Side-chain replacements in an antibody Fv against a bacterial AMP-binding enzyme

The target, a bacterial AMP-binding enzyme or possibly one domain of it: MKIRGFRIELGEIEACLLAAPGVREAAVVARHGQLVGYVVADDEALLAPLRERLQAQLPDYMVPARLMRLERMPLTPNRKLDRKALPEPQLQVRVREHV

The starting Fv: VH: EVQLQESGPSLVKPSQTLSLTCSVTGDSVTSGAWSWIRKFPGNKLEYMGYISSRGYTRYHPSLKSRISITRDTSKNQYYLQLNSVTTEDTATYYCARNGDGYWGQGTSVTVSS VL: DIVLTQSPATLSVTPGDSVSLSCRASQSVGLFLHWYQQKSHESPRLLIKYASILNSGIPSRFSGSGSGTDFTLSINSVETEDFGMYFCQQDLSKAFTFGGGTKLEIK

Backbone model:
Amino acid sequence: MKIRGFRIELGEIEACLLAAPGVREAAVVARHGQLVGYVVADDEALLAPLRERLQAQLPDYMVPARLMRLERMPLTPNRKLDRKALPEPQLQVRVREHV
Amino acid sequence: EVQLQESGPSLVKPSQTLSLTCSVTGDSVTSGAWSWIRKFPGNKLEYMGYISSRGYTRYHPSLKSRISITRDTSKNQYYLQLNSVTTEDTATYYCARNGDGYWGQGTSVTVSS
Amino acid sequence: DIVLTQSPATLSVTPGDSVSLSCRASQSVGLFLHWYQQKSHESPRLLIKYASILNSGIPSRFSGSGSGTDFTLSINSVETEDFGMYFCQQDLSKAFTFGGGTKLEIK
């Protein structure tokens, strides 16, 4: 997939999320020219650490603008991930912090 | 409940390829991230790498030239191959599911002539 | 690679004692420090994730604290089943690393 002139492998972003403790499922999609990540995770409190981890392991252009926690992934009738049924993120101002 | 079981040879000669199998029950290898970790004599642990839900792999940089992690989704198994082994690869090898901390029981592998 | 240094290497205690185990990182790992227990003849199990979050099914006598480079695993009133090896592990960098371990043994 290509976004803002960069070739992006969504599977690499998903793998970073899936390797983290407390993350059971992950999906990354492009919406409105931005990356959005979705996780099924133990706790909403994991989202901020997960974003920090992505920033540490991936180039800046691969870090999703938003991460959202779901209770479960939406499935098609064939029990496959229904990416089109993933909820839309709220409109937000992106904030990057450097430590 | 997720269960993981390692299998493979207990003795491998130097310069050969070490091949191990992890058999998974209670979950699909197509979901989550599935790793190999080894414990050397002296209790030192090394994270070797993983294969994720889309087949994406990540390897420890020190092993990248010798390691391969693959899977067979029809058998619900994933595999470790470590090429060109030396006696320094003698260890207990574990398979594990990331995220929930489920580990197999481990399999002891000795590299010796 | 990020080096994790655990101290002490061995800690000898009597059941009922409270103890603290240290893990120090060679550079900041934020909250990406996890603790594992490995008893004799068993596989490792995850105790604490993200420095302070107790993993499901782990007794409340275990707790974790710290961030950045200095981390502590605490066991309040050690029980006989707690003896074994304790490892810290970081996964902030691409090269995940473990500490050298602390052996908790009966005095």

The site spanned two helical stretches of the target, G11 to A19 and A45 to Q57, along with the A20 to V23 loop, strand residue R24 and nearby D42. Binder residues are labelled HC (heavy chain) or LC (light chain), and unlabelled residues are the target's. Numbering runs sequentially along each chain.

All structures and binding effects here were computed, and none was measured. Each mutant was built on and compared with the reference, meaning the best design up to that point.

1. HC S52R was far less likely to bind, by the model. The serine in CDR-H2 had rested against A15, and with arginine no reliable complex emerged. A long, charged side chain probably could not fit where the helix came so close.

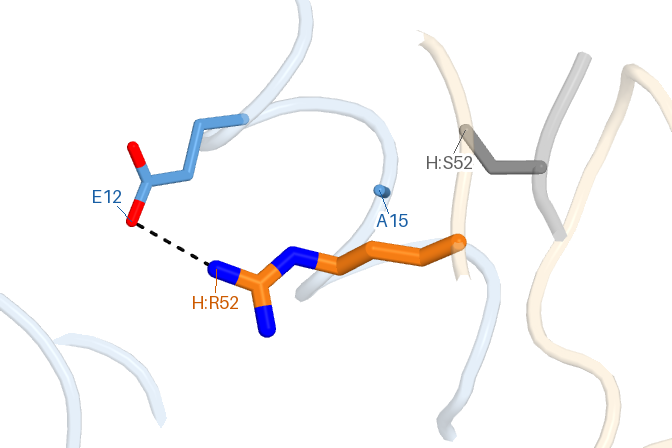
HC S52R near E12 and A15, with the old side chain gray, the new one orange and target residues blue. Dashes in these pictures mark polar contacts in a single prediction; the text counts only contacts that most of the models share.

2. HC G99L + LC F32R was predicted to weaken binding. The CDR-H3 leucine reached V23 and R24 but lacked glycine's backbone hydrogen bond to G22. In CDR-L1, phenylalanine had lain against P49, E52 and R53, whereas arginine left E52, bonded to the P49 backbone and put positive charge beside R53. Either the lost bond or repulsion could have been responsible.

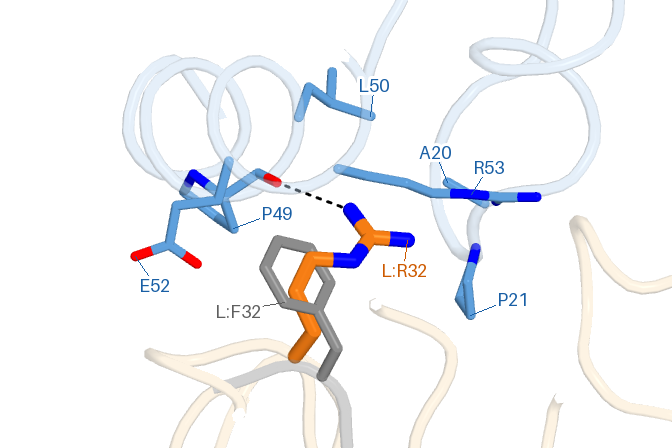
LC F32R among P49, E52 and R53.

3. For LC Y50H + LC D91P, predicted binding was much weaker, with no dependable pose. The CDR-L2 tyrosine had hydrogen-bonded to the P21 backbone and covered P21, L46 and P49. The CDR-L3 aspartate had paired with R53, while its backbone bonded to R53 and Q57. Histidine has less reach and proline constrains the backbone, so both were plausible culprits.

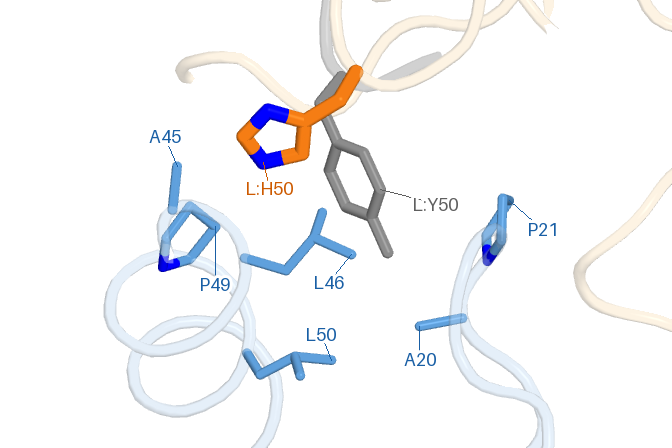
LC Y50H with P21, L46 and P49.

4. LC F32Y was inferior by the score. Tyrosine gained a hydrogen bond to the P49 backbone but gave up packing on E52, and LC F96 lost contact with A19. Accommodating the hydroxyl on so large a ring may have cost more than the bond returned.

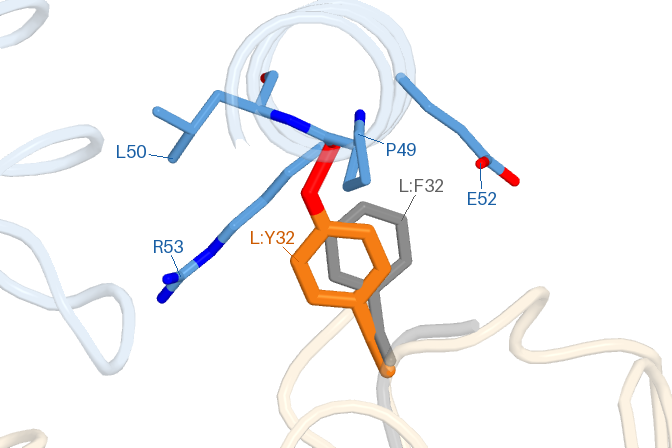
LC F32Y beside P49, E52 and R53.

5. LC F96M left predicted binding about the same. The CDR-L3 ring had leaned on A19, while methionine only grazed A19 and R53. Elsewhere, HC R58 gained a salt bridge to E12 and HC R54 lost its packing on E14. The ring seemed to contribute little.

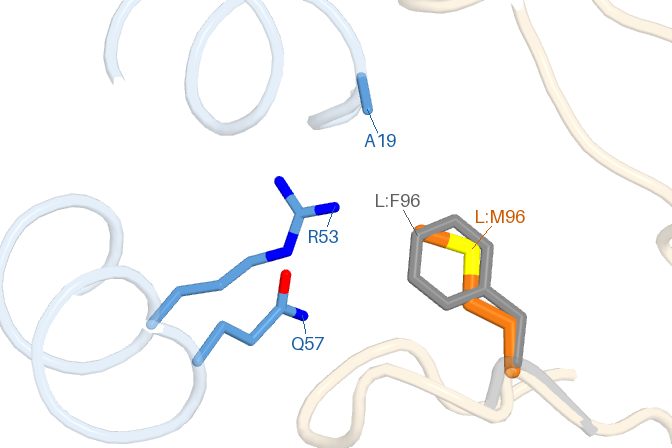
LC F96M with A19, R53 and Q57.

6. HC G32M + LC F96I was less likely to bind, by the model. The CDR-H1 glycine had brushed L18 and R24, and methionine merely brushed V23. Isoleucine lost the A19 contact, and HC Y56 traded packing on A15 for a hydrogen bond to E9. Neither hydrophobic replacement found a surface to bury, though their separate effects were unknown.

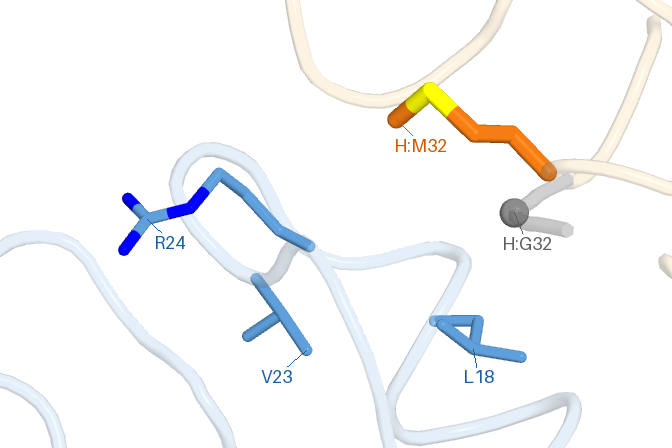
HC G32M near L18, V23 and R24.

7. HC S52A was superior by the score and became the reference. Alanine sat on A15 as serine had, and HC R58 formed a salt bridge with E12. That bridge had brought no net gain in mutant 5, so the likelier explanation was a better match between two methyl groups, with no hydroxyl to desolvate.

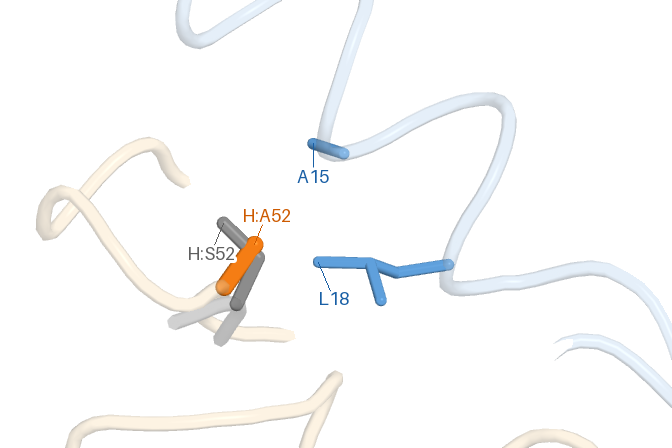
HC S52A next to A15 and L18.

8. HC Y56Q + LC D91R made little difference to predicted binding. In CDR-H2, glutamine kept tyrosine's contacts with G11 and A15 and bonded to the G11 backbone, but let go of E12. Arginine lost the R53 salt bridge and the bond to Q57, instead reaching P21 and the A19 backbone. New hydrogen bonds may have offset the losses.

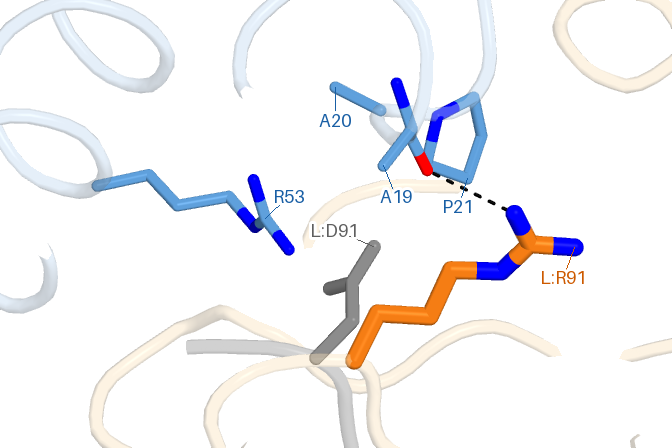
LC D91R with A19, P21 and R53.

9. With LC F96S, predicted binding was essentially unchanged. Serine made no lasting target contact where phenylalanine had touched A19. Together with the methionine result, this suggested that the packing was dispensable.

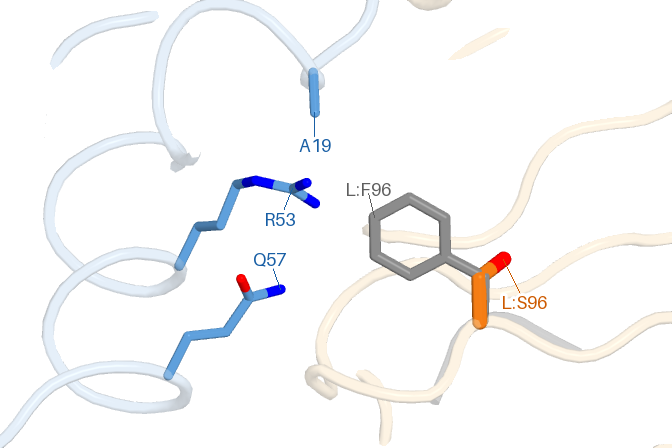
LC F96S shown with A19, R53 and Q57.

10. HC N98V + HC G99S was predicted to strengthen binding, and both replacements were carried forward. Valine extended asparagine's contact with A19 to A20, a sensible match for two nonpolar residues. Serine added packing on R24 and, unlike leucine earlier, preserved the backbone bond to G22. The pair gained despite losing the salt bridge from LC D91 to R53, but neither was tested alone.

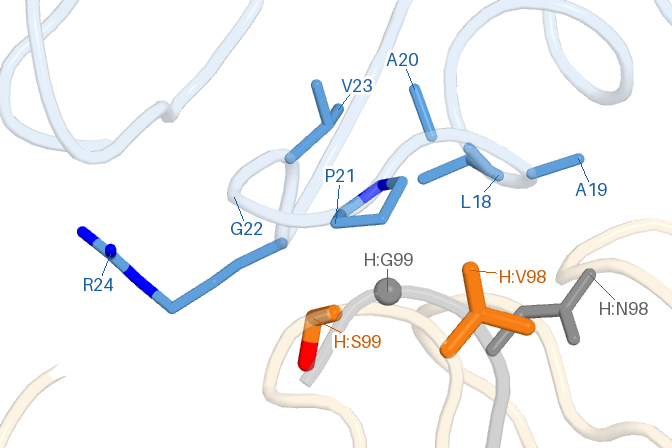
HC N98V + HC G99S along A19, A20, G22 and R24.

11. HC Y50D + LC F32E was about level with the reference by the score. The CDR-H2 tyrosine had covered A15 and A19, while aspartate scarcely reached A19. Glutamate kept only the P49 packing and sat near the like-charged E52. HC R58 left E12 and settled on A15. The contacts did not explain why these losses cost so little.

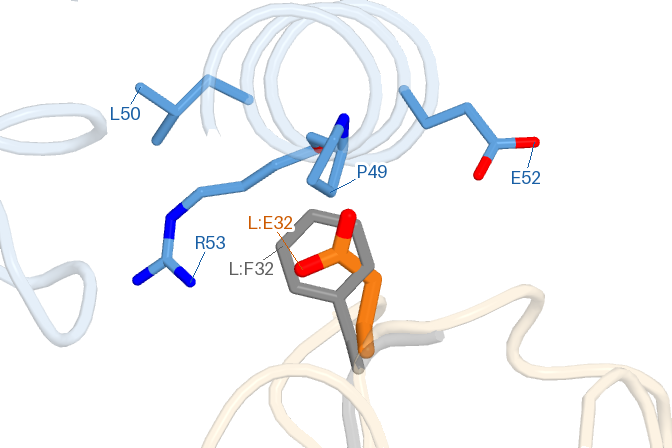
LC F32E near P49, E52 and R53.

12. By the model, HC A33F + LC D91L was much less likely to bind, and no convincing pose was found. The CDR-H1 alanine had fitted against L18, where a phenyl ring may have been too large. Leucine replaced an aspartate whose backbone bonded to R53 and Q57, bringing a nonpolar group among polar partners. Either could have disrupted the complex.

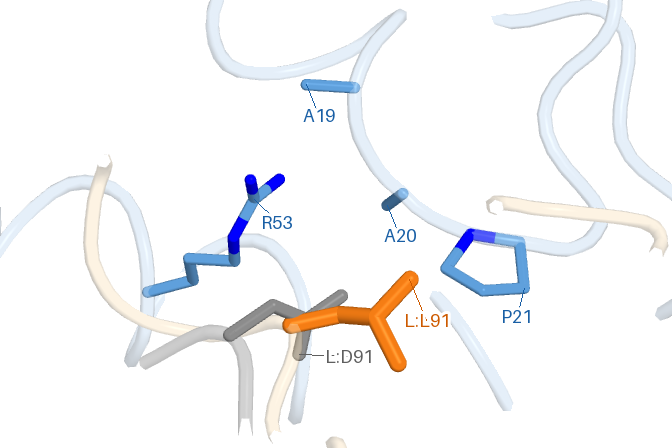
LC D91L laid onto the earlier design's pose, with A19, P21 and R53.

13. Predicted binding was stronger for HC R54S + LC F32N, which became the reference. The CDR-H2 arginine had paired with E14 but also lay near the positive R83, and serine dropped both interactions, just skimming G11. Asparagine left E52 and R53 but kept P49 and bonded to its backbone, as tyrosine had with more bulk. LC D91 regained its R53 salt bridge, and framework residue LC K49 added packing on G22 and D42. Less repulsion and less crowding were both possible causes.

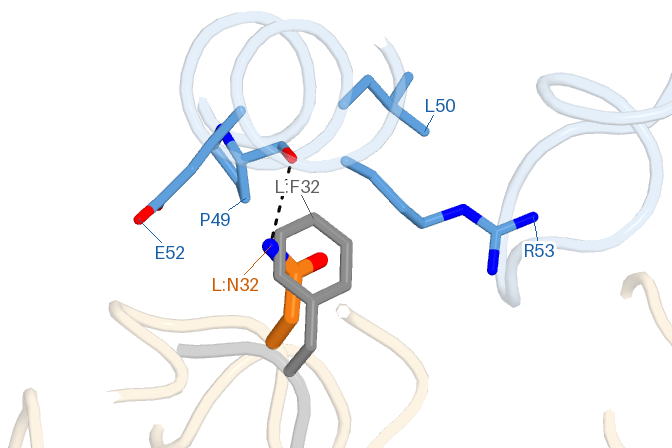
LC F32N with P49, E52 and R53.

14. LC S93Q + LC K94Y was neither superior nor inferior by the score. In CDR-L3, serine's backbone had bonded to Q57 and lysine had lain against it, while both replacements touched it only lightly. LC F96 picked up Q57 and HC A33 picked up A19, perhaps compensating.

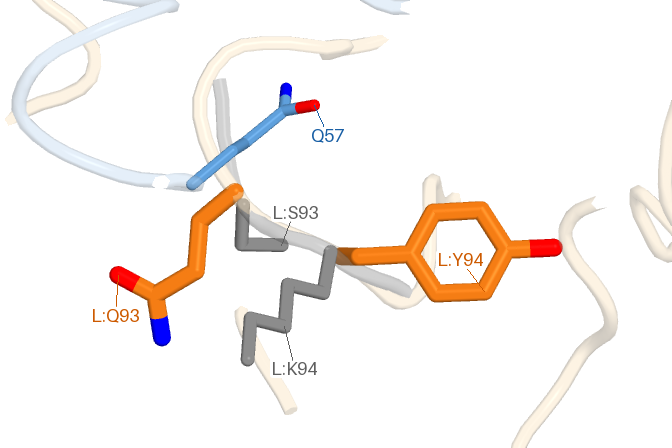
LC S93Q + LC K94Y around Q57.

15. LC L31G + LC D91S had no clear effect on predicted binding. The CDR-L1 leucine had hardly met P49 and E52, whereas glycine made a backbone bond to E52. Serine exchanged aspartate's salt bridge and backbone bonds for a hydrogen bond to R53, and LC N32 bonded to E52 and R53. Neutral polar contacts apparently could substitute for the charge pair.

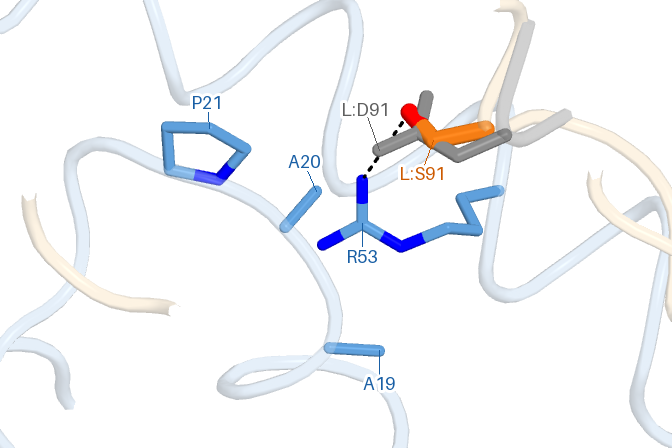
LC D91S with A19, P21 and R53.

16. HC G32Q + LC V29L was about as likely to bind as the reference, by the model. Glutamine added only a faint V23 contact to glycine's faint ones with L18 and R24. In CDR-L1, leucine stayed as loosely against E52 as valine had. Both positions seemed peripheral.

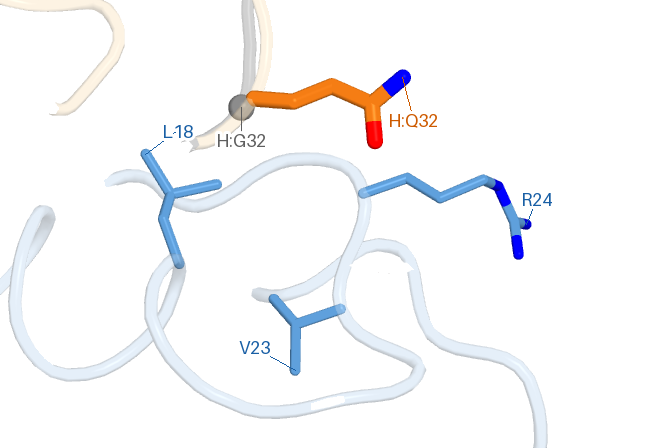
HC G32Q beside L18, V23 and R24.

17. LC I53L left the predicted strength of binding much as it was. Isoleucine in CDR-L2 had grazed A45 and L46, and leucine grazed these plus D43. Changing the branching at this edge created no firm contact.

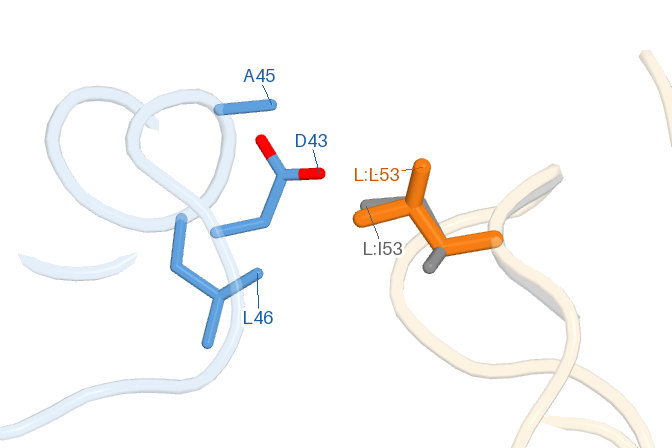
LC I53L near D43, A45 and L46.

The best design was mutant 13, carrying HC S52A + HC R54S + HC N98V + HC G99S + LC F32N. It was far superior to the start by the score, and its interface was predicted with confidence.

Its sequence: VH: EVQLQESGPSLVKPSQTLSLTCSVTGDSVTSGAWSWIRKFPGNKLEYMGYIASSGYTRYHPSLKSRISITRDTSKNQYYLQLNSVTTEDTATYYCARVSDGYWGQGTSVTVSS VL: DIVLTQSPATLSVTPGDSVSLSCRASQSVGLNLHWYQQKSHESPRLLIKYASILNSGIPSRFSGSGSGTDFTLSINSVETEDFGMYFCQQDLSKAFTFGGGTKLEIK

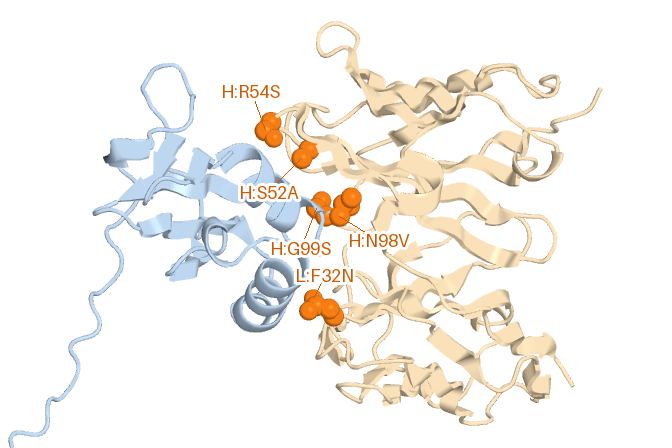
The final complex, with the target pale blue, the binder pale orange and side chains that differ from the start as orange spheres.

For this target, the predictions favored compact, nonpolar side chains against the A15 to A20 surface: HC A52 on A15, HC A33 on L18 and HC V98 on A19 and A20. The adjoining loop was held through its backbone, by a small HC S99 bonding to G22 and by LC Y50 bonding to P21 while covering L46 and P49. LC H34 and LC K49 also enclosed P21.

Around that core, the favored design used polar partners: LC N32 at P49, LC D91 and the following backbone at R53 and Q57, LC K49 at D42, and HC Y56 and HC R58 at E12. The charge at LC 91 appeared negotiable, as did the side chains at LC 53 and LC 96.

The predictions argued most directly against arginine at HC 52 and tyrosine at LC 32. Evidence from paired replacements also suggested avoiding bulk at HC 33 and HC 99, histidine at LC 50, proline or leucine at LC 91, and arginine at LC 32 or HC 54, where it met the target's own positive charges.